# An antibody Fv against a Nocardioides immunity protein

The starting design was an antibody Fv that sat across helices and adjoining loops of its target, a contact-dependent growth inhibition system immunity protein from Nocardioides. All structures and binding outcomes here were predicted, not measured.

Target: MNKTPALWNLVGIYFNQDWPEDYGSEEASINAFLEDFARERVELQNELKWILDHFHDEDELAAYLDAQGSEYLPPKELGGYRGWLIRILEQVRSAPA

Starting design: VH: EVQLVQSGAEVKKPGESLRISCKGSGYSFRFFTIEWVRQMPGKGLEWMGDILPYNSDTNYSPSFQGHVTISADKSISTAYLQWSSLKASDTAMYYCARRLASAYAIFQYWGQGTLVTVSS VL: DIVMTQTPLSLPVTPGEPASISCKSSQSLYDSDENDNALTWYLQKPGQSPQLLIYWASNRASGVPDRFSGSGSGTDFTLKISRVEAEDVGVYYCQNTLVYPLTFGQGTKLEIK

Folding the sequences together gives this model.
């Protein structure tokens, strides 16, 4: 059972191998998701909180996100996968409803 | 920005074949269902069918099943609507549209339309 | 197939006055998984492609003015324009977006009288 189906849509579609050509930035990819999948906004927030509480090291997060279809390697200087997930959560919470 | 650009207008004779196209850009084409909609001159909108380019999952309206073929080439971000033998009654405007999200059949983005005229 | 019936088919209005369009479906459009009604409204302005107005019966699409509102549930749905403007001219369509085939209503032509 996929514990994070909204995250699967986000990373699989907006952070796949073509994402730099299609979207170009973290912010642009997340905004496109919120436009296309507006009804999954709350579900995504809950999934992000669950992941951040459940996984504690970068290798676990990398393996989980890779399994969800992510092709994005978040910069280590910006906090790696954990930092990336926190940035997603912050952007989703602050976006207009 | 999401764009759907359709191929140009066509003038054909009954019995000829035709393939018209819908090219998507500004998004990950293969993950979003493309819809086809017919509008006969002076008439309303008719849903014809759709395709998910990722796996070529295709659905047809019973009114169009067997009369048209819907396909996609995800490597060039293009969906197709095809007839093997046109009829005069196929004279219409044909629109493609992309769903808002593939799980919900809400047509947020529309192509400009392709006018197909079939006459002798 | 779900038959979508719009009334009226022609709707002449005076600018600044309200307008109301009815859409009735032959079967319920209630989606129990979403706890909402899968009824969508479009406007096709003269010479243009259709554009999304309302989805899930009452949700305005991005950029749609708040003078447009949708309501209803089950088999009975209504699109309202609180004060009609010249730019609102065109043909309004409701659509079953619950189950295949994704049938449209016949359209309501709104025009200025």
């Amino acid at each position: 059972m996929n514990k994070t189906p909204a995250l699967w849509n986000l990373v699989g579609i907006y952070f796949n191998q073509d994402w730099p050509e299609d979207y170009g930035s973290e912010e642009a990819s997340i905004n496109a998701f919120l436009e296309d999948f507006a009804r999954e906004r709350v579900e995504l927030q809950n999934e992000l909180k669950w992941i951040l509480d459940h996984f504690h090291d970068e290798d676990e997060l990398a393996a989980y996100l890779d399994a969800q279809g992510s092709e994005y390697l978040p910069p280590k200087e910006l906090g790696g996968y954990r930092g990336w997930l926190i940035r997603i959560l912050e952007q989703v919470r602050s976006a207009p409803a | 920005e999401v764009q759907l650009v359709q191929s140009g207008a066509e003038v054909k004779k009954p019995g000829e074949s035709l393939r018209i196209s819908c090219k998507g850009s500004g998004y990950s084409f293969r993950f979003f269902t493309i819809e086809w909609v017919r509008q006969m001159p002076g008439k309303g909108l008719e849903w014809m069918g759709d395709i998910l380019p990722y796996n070529s999952d295709t659905n047809y309206s019973p009114s169009f099943q067997g009369h048209v073929t819907i396909s996609a080439d995800k490597s060039i971000s293009t969906a197709y609507l095809q007839w093997s033998s046109l009829k005069a009654s196929d004279t219409a405007m044909y629109y493609c549209a992309r769903r808002l999200a593939s799980a919900y059949a809400i047509f947020q983005y529309w192509g400009q339309g392709t006018l197909v005229t079939v006459s002798s | 197939d779900i038959v979508m019936t719009q009334t009226p088919l022609s709707l002449p209005v005076t600018p600044g006055e309200p307008a109301s369009i009815s859409c009735k479906s032959s079967q319920s459009l209630y989606d129990s998984d979403e706890n909402d009604n899968a009824l969508t409204w479009y406007l096709q302005k003269p010479g243009q492609s259709p554009q999304l107005l309302i989805y899930w019966a009452s949700n305005r699409a991005s950029g749609v003015p708040d003078r447009f509102s949708g309501s209803g549930s089950g088999t009975d749905f209504t699109l309202k324009i609180s004060r009609v403007e010249a730019e609102d001219v065109g043909v309004y369509y409701c659509q079953n977006t619950l189950v295949y085939p994704l049938t449209f209503g016949q359209g309501t032509k709104l025009e200025i009288k």

Residues were numbered sequentially along each chain. In CDR-H1, VH F31 and F32 rested on target I13, S28 hydrogen-bonded to target I13, D22 and Y23, and R30 paired with target D18. In CDR-H3, VH R98 and L100 met target D36, and A101 lay against target F37. VL D36 and W56 both engaged target R39.

A script chose the mutations, building each candidate on the best design so far, the parent.

## CDR-H3 and the neighbouring loops

Candidate 1 carried VH S to R at position 102, VH Q to K at position 108 and VL N to D at position 59. For binding to the target, the set was predicted to be beneficial. Where serine had made no lasting contact, VH R102 reached target W8, I13 and F37 and hydrogen-bonded to N9. VH K108 turned a glancing contact with target E35 into a salt bridge, and VL D59 formed a new one with target R39. Longer reach and complementary charge could both have helped. This became the parent.

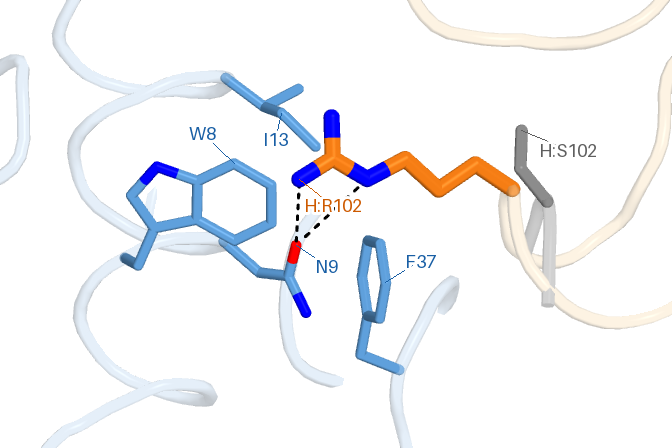
VH S to R at position 102, with the old side chain gray, the new one orange, and target W8, N9, I13 and F37 blue. The close-ups each come from a single predicted structure, whose polar contacts are dashed; some don't hold up in repeat predictions, and the text doesn't count them.

Candidate 2 changed VH A to P at position 101 and VH A to G at position 103. Put simply, the pair made the modelled binder stick more tightly. VH P101 extended alanine's contact with target F37 to I13 and D36, while position 103 stayed off the target. VH F32 gained target Y14, although VH S28 and F31 lost their contacts with I13. Proline may have filled space and steadied the loop, but its share could not be separated from glycine's. Both were carried forward.

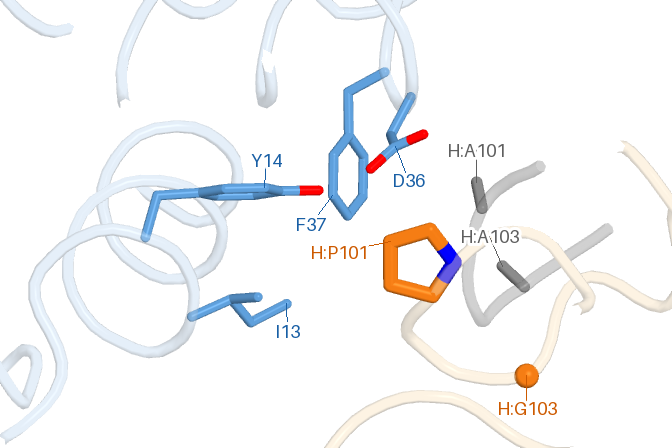
VH A to P at position 101 and A to G at position 103, with target I13, Y14, D36 and F37.

Candidate 3, VH L to G at position 100 with VL D to V at position 59, was predicted to bind far more loosely than the parent. Glycine lost leucine's packing against target D36, and valine could not replace the salt bridge to target R39. The hydrogen bond from VL S62 to target E35 also disappeared. Renewed CDR-H1 contacts apparently did not compensate.

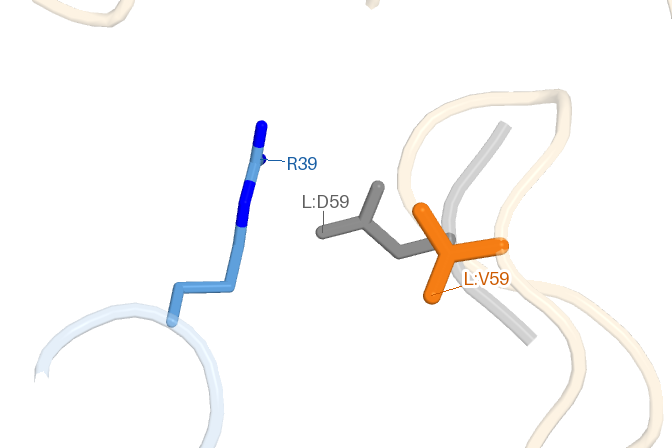
VL D to V at position 59, with target R39.

Candidate 4 combined VH F to R at position 31, VH R to S at position 102 and VL D to Q at position 36. With these, the binder was expected to hold the target much less firmly. No reliable bound arrangement emerged. In the parent, VH F31 had touched target N16, VH R102 had covered the hydrophobic patch, and VL D36 had paired with target R39. Losing any of these could have mattered.

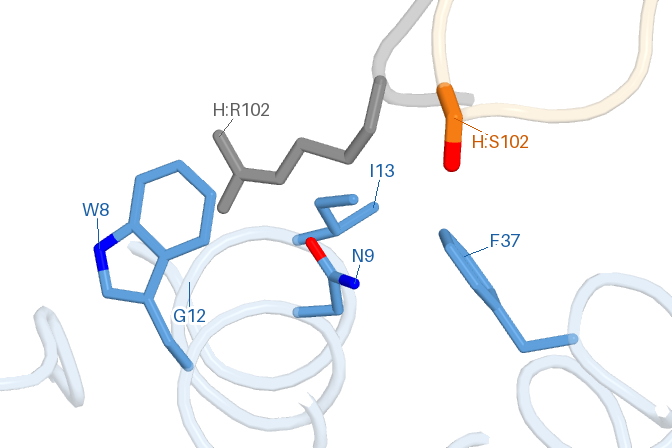
VH R to S at position 102, with target W8, N9, I13 and F37.

Candidate 5 made VH P to L at position 101 and VL Y to R at framework position 55. Judged against the parent, it showed greatly diminished predicted binding, and the Fv could not be placed with confidence. Leucine may have disturbed the loop where proline had met target I13, D36 and F37. VL Y55 had only grazed target A38, but arginine there might have repelled the adjacent R39.

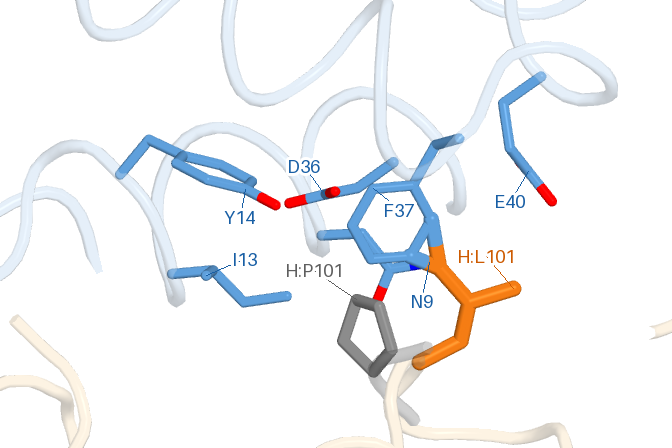
VH P to L at position 101, with target I13, D36, F37 and their neighbours.

Candidate 6 had three VH mutations: F to V at position 32, L to F at position 100 and R to D at position 102. Together they were computed to be strongly detrimental, leaving no trustworthy complex. Valine offered less surface than the ring that had covered target I13 and Y14, phenylalanine added bulk beside target D36, and aspartate seemed too short and polar for the patch around target W8.

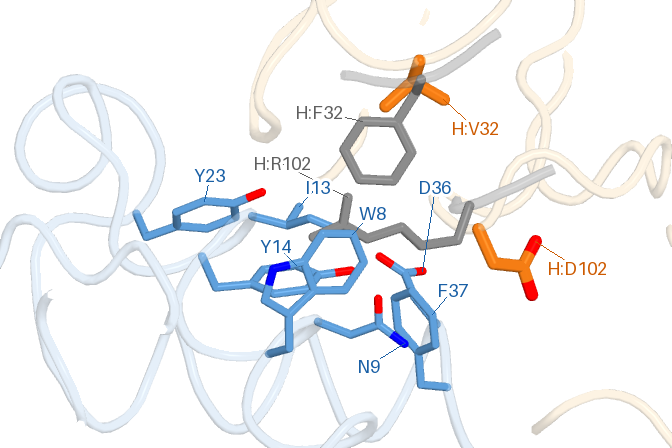
VH R to D at position 102 and F to V at position 32, with target W8, I13, Y14 and F37.

## The edge of CDR-H1 and the VL loops

Candidate 7 changed VH Y to D at position 27, VH R to K at position 98 and VL D to L at position 59. Put simply, the binder was predicted to stick far less tightly, and its placement was uncertain. Leucine removed a charged partner of target R39, and lysine may not have reproduced arginine's salt bridge to target D36. VH Y27 had brushed target D22 and Y23, so aspartate there risked repulsion.

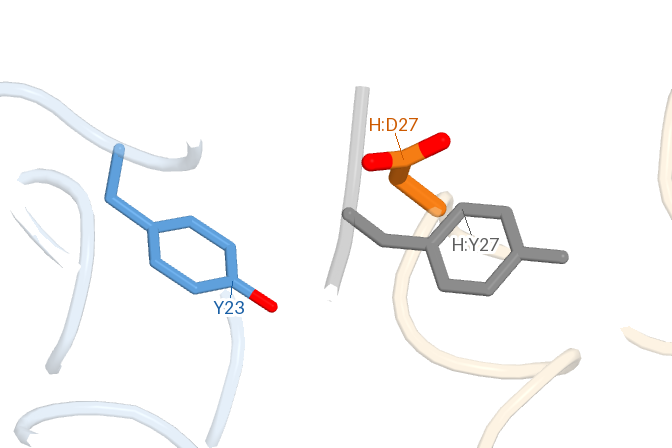
VH Y to D at position 27, with target Y23.

Candidate 8 carried VH Y to I at position 27, VH R to F at position 102 and VL S to G at position 62. The computed outcome was a much looser binder than the parent, with no dependable structure to inspect. The new side chains could not supply the hydrogen bonds from VH R102 to target N9 or from VL S62 to target E35, which may have contributed.

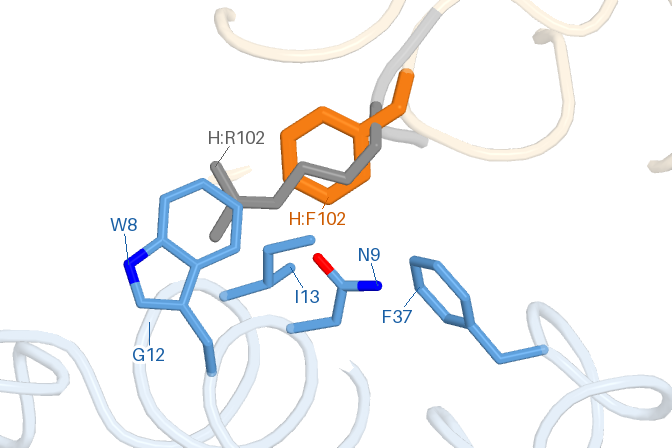
VH R to F at position 102, with target W8, N9, I13 and F37.

Candidate 9 combined VH A to K at position 105, VL Y to F at position 30 and VL W to Y at position 56. With these, the modelled binder held the target more firmly. The first two positions made no stable contact before or after, and VL Y56 lay against target R39 as tryptophan had. The gains came elsewhere: VL E34 formed a salt bridge with target R39, VL Y55 packed against it, and VH Y104 hydrogen-bonded to target E40. The smaller ring may have let its neighbours settle closer, though no candidate isolated it. This became the parent.

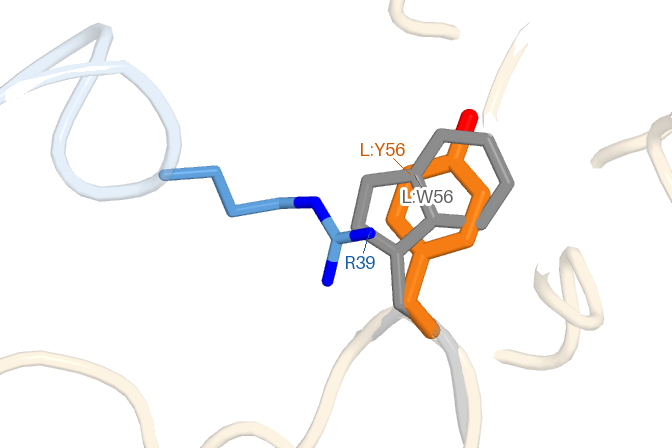
VL W to Y at position 56, with target R39.

## CDR-H1 and the rim of the site

Candidate 10 made three VH mutations: Y to W at position 27, F to M at position 31 and F to Y at position 32. For predicted binding, they were detrimental. VH W27 remained peripheral, M31 kept target I13 but lost N16, and VH S28 lost its hydrogen bond to N16. VH Y32 traded packing on target Y14 for packing on D36 and hydrogen-bonded to both. Those new bonds apparently did not offset the losses.

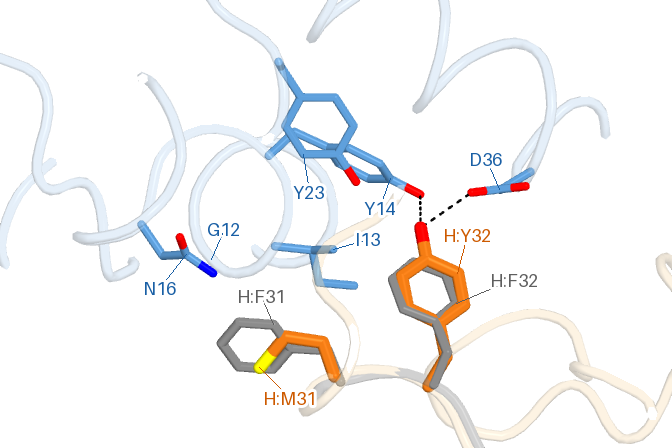
VH F to Y at position 32 and F to M at position 31, with target I13, Y14, N16 and D36.

Candidate 11 changed VH G to N at position 26 and VH F to P at position 32. Put simply, the pair made the modelled binder stick far less tightly. Position 26 still only skimmed target D22 and Y23. Proline lost the ring's contacts with target I13 and Y14, which seemed the likelier cause, and VH K108 also stopped packing against target E35.

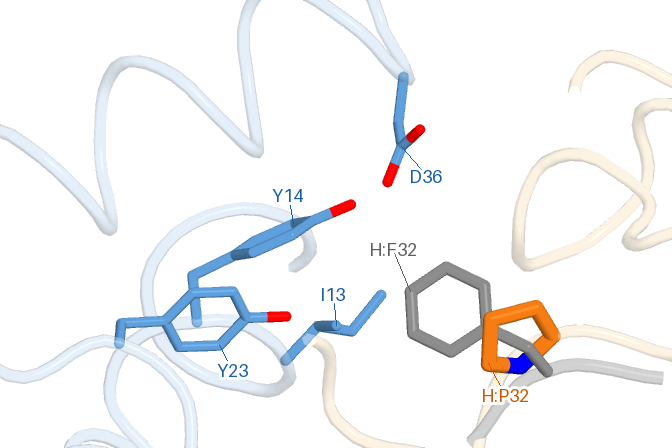
VH F to P at position 32, with target I13, Y14, Y23 and D36.

Candidate 12 carried VH G to A at position 26, VH Y to F at position 109 and VL D to E at position 36. The prediction was a looser binder than the parent. VH A26 stayed marginal, VH F109 made fuller contact with target E35, and VL E36 added packing to its salt bridge with target R39. However, VL E34 lost its own bridge to R39, VH P101 left target D36, and VH R102 left target F37. The local gains seemed to come at the expense of other contacts.

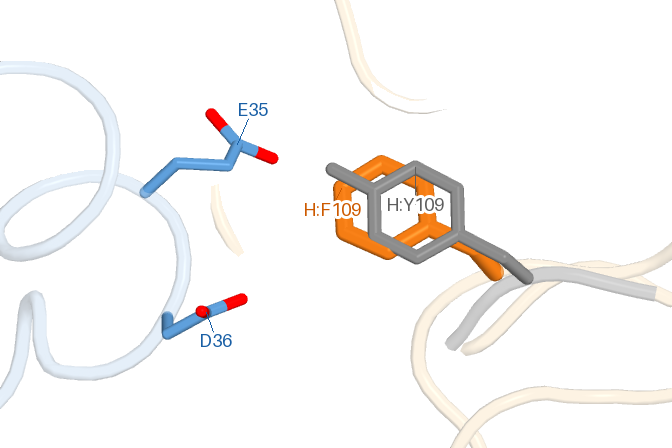
VH Y to F at position 109, with target E35 and D36.

Candidate 13 combined VH Y to W at position 27, VH R to Y at position 30 and VL S to L at position 62. With these, the binder was expected to hold much less firmly. VH W27 again added little, while VH Y30 lost arginine's hydrogen bond to target N16 and salt bridge to D18. Target E35 lost both its hydrogen bond from VL S62 and its bridge to VH K108. Weakening two polar anchors at once probably explained the drop.

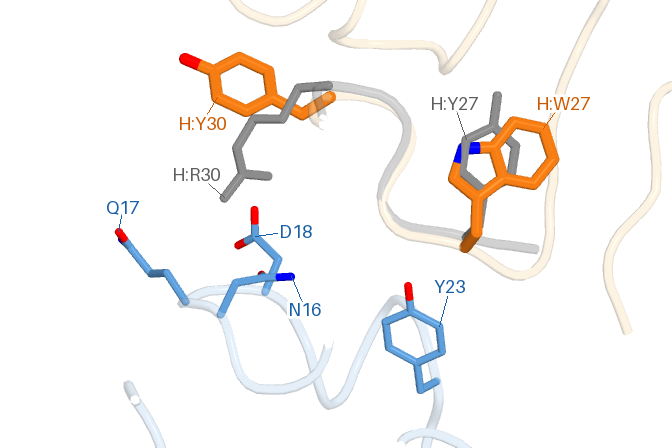
VH R to Y at position 30 and Y to W at position 27, with target N16, Q17, D18 and Y23.

## The hydrophobic patch and its charged border

Candidate 14 made VH F to M at position 32 and VH R to F at position 102. Judged against the parent, the pair conferred diminished predicted binding. VH M32 kept target Y14 but lost I13, which VH P101 also released. VH F102 still lay against target N9, I13 and F37, but lacked the W8 contact and the hydrogen bond to N9. Hydrophobic character alone appeared insufficient here.

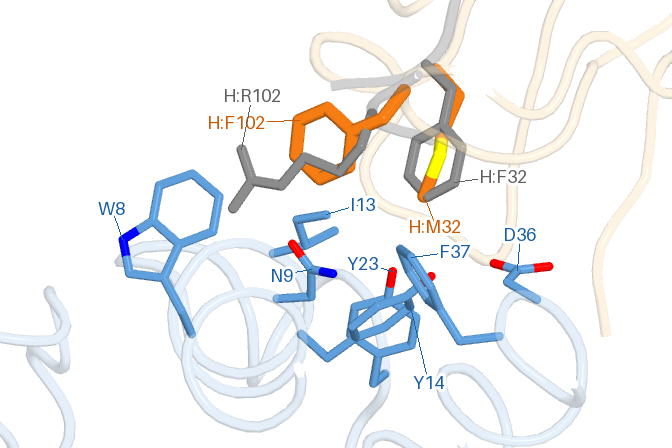
VH R to F at position 102 and F to M at position 32, with target W8, N9, I13, Y14 and F37.

Candidate 15 changed VH Y to D at position 104, VH Y to E at position 109 and VL Y to L at position 56. The set was computed to be strongly detrimental to binding. VH D104 gave up tyrosine's contacts with target F37 and E40, and VH E109 put a negative charge close to target D36. VL L56 still packed against target R39. Lost packing and repulsion from this largely acidic stretch were plausible causes.

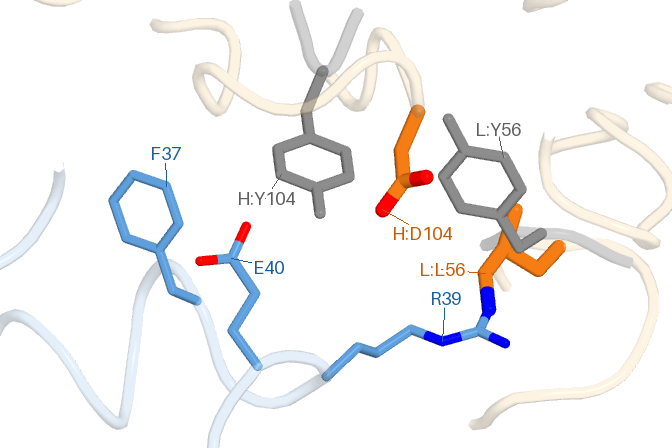
VH Y to D at position 104 and VL Y to L at position 56, with target F37, R39 and E40.

Candidate 16 carried VH K to Q at position 108, VL S to D at position 58 and VL D to N at position 59. Put simply, the binder was predicted to stick far less tightly. VH Q108 kept a hydrogen bond to the backbone of target E35 but lost the salt bridge, and VL N59 merely grazed target R39. VL D58 made no lasting contact, suggesting that the charge could not simply move one position along.

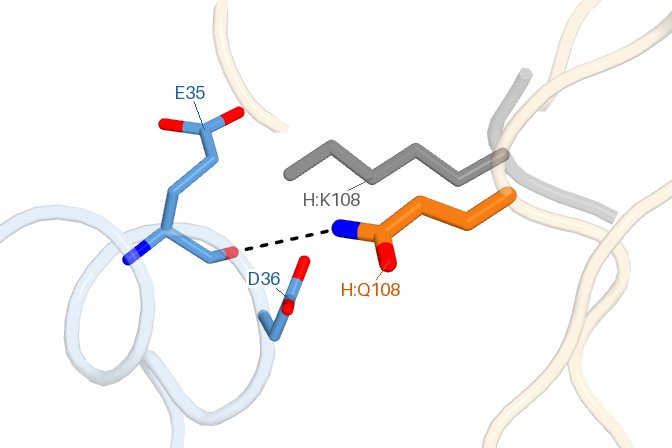
VH K to Q at position 108, with target E35 and D36.

Candidate 17, VH F to M at position 31 with VH F to Y at position 32, was modelled as looser than the parent. As in candidate 10, VH Y32 gained hydrogen bonds to target Y14 and D36, while VH M31 and S28 lost hold of target N16. The pair was therefore unfavourable even without tryptophan at VH position 27, though neither mutation was tested alone.

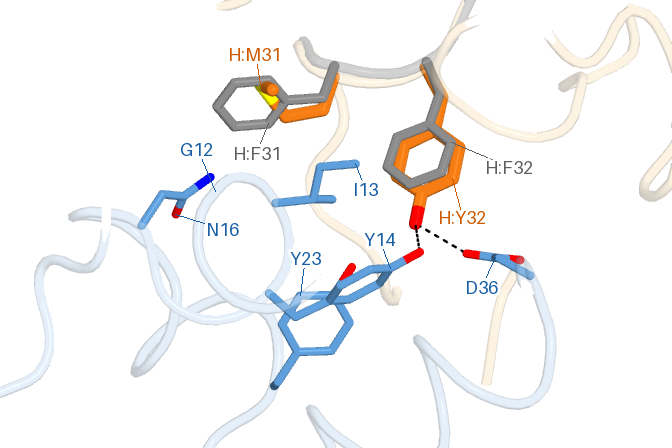
VH F to Y at position 32 and F to M at position 31, with target I13, Y14, N16 and Y23.

## The whole interface

Candidate 9 was the best overall, with far better predicted binding than the start and a moderately confident interface. It had accumulated VH P101, R102, G103, K105 and K108, and VL F30, Y56 and D59.

Final design: VH: EVQLVQSGAEVKKPGESLRISCKGSGYSFRFFTIEWVRQMPGKGLEWMGDILPYNSDTNYSPSFQGHVTISADKSISTAYLQWSSLKASDTAMYYCARRLPRGYKIFKYWGQGTLVTVSS VL: DIVMTQTPLSLPVTPGEPASISCKSSQSLFDSDENDNALTWYLQKPGQSPQLLIYYASDRASGVPDRFSGSGSGTDFTLKISRVEAEDVGVYYCQNTLVYPLTFGQGTKLEIK

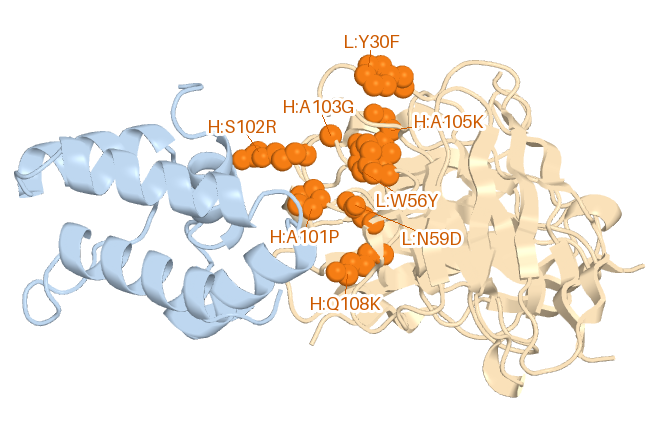
The final complex, with the target pale blue, the binder pale orange and side chains that differ from the start as orange spheres.

Because mutations always came in groups, preferences at single positions remained inferences. Over target W8, I13, Y14 and F37, the predictions favoured phenylalanines at VH 31 and 32, a compact proline at VH 101, and an arginine at VH 102 that could both pack and hydrogen-bond.

Around that patch, they favoured complementary charge: VH R30, R98 and K108 opposite target D18, D36 and E35, respectively. Target R39 was best served by the acids VL E34, D36 and D59, with VL Y55 and Y56 alongside. VH S28, L100 and Y104 and VL S62 supplied supporting contacts.

The predictions disfavoured combinations that removed these salt bridges, placed acids near the target's own acids, or replaced VH F32, P101 or R102. They also went against mild substitutions that added a local contact while loosening established ones.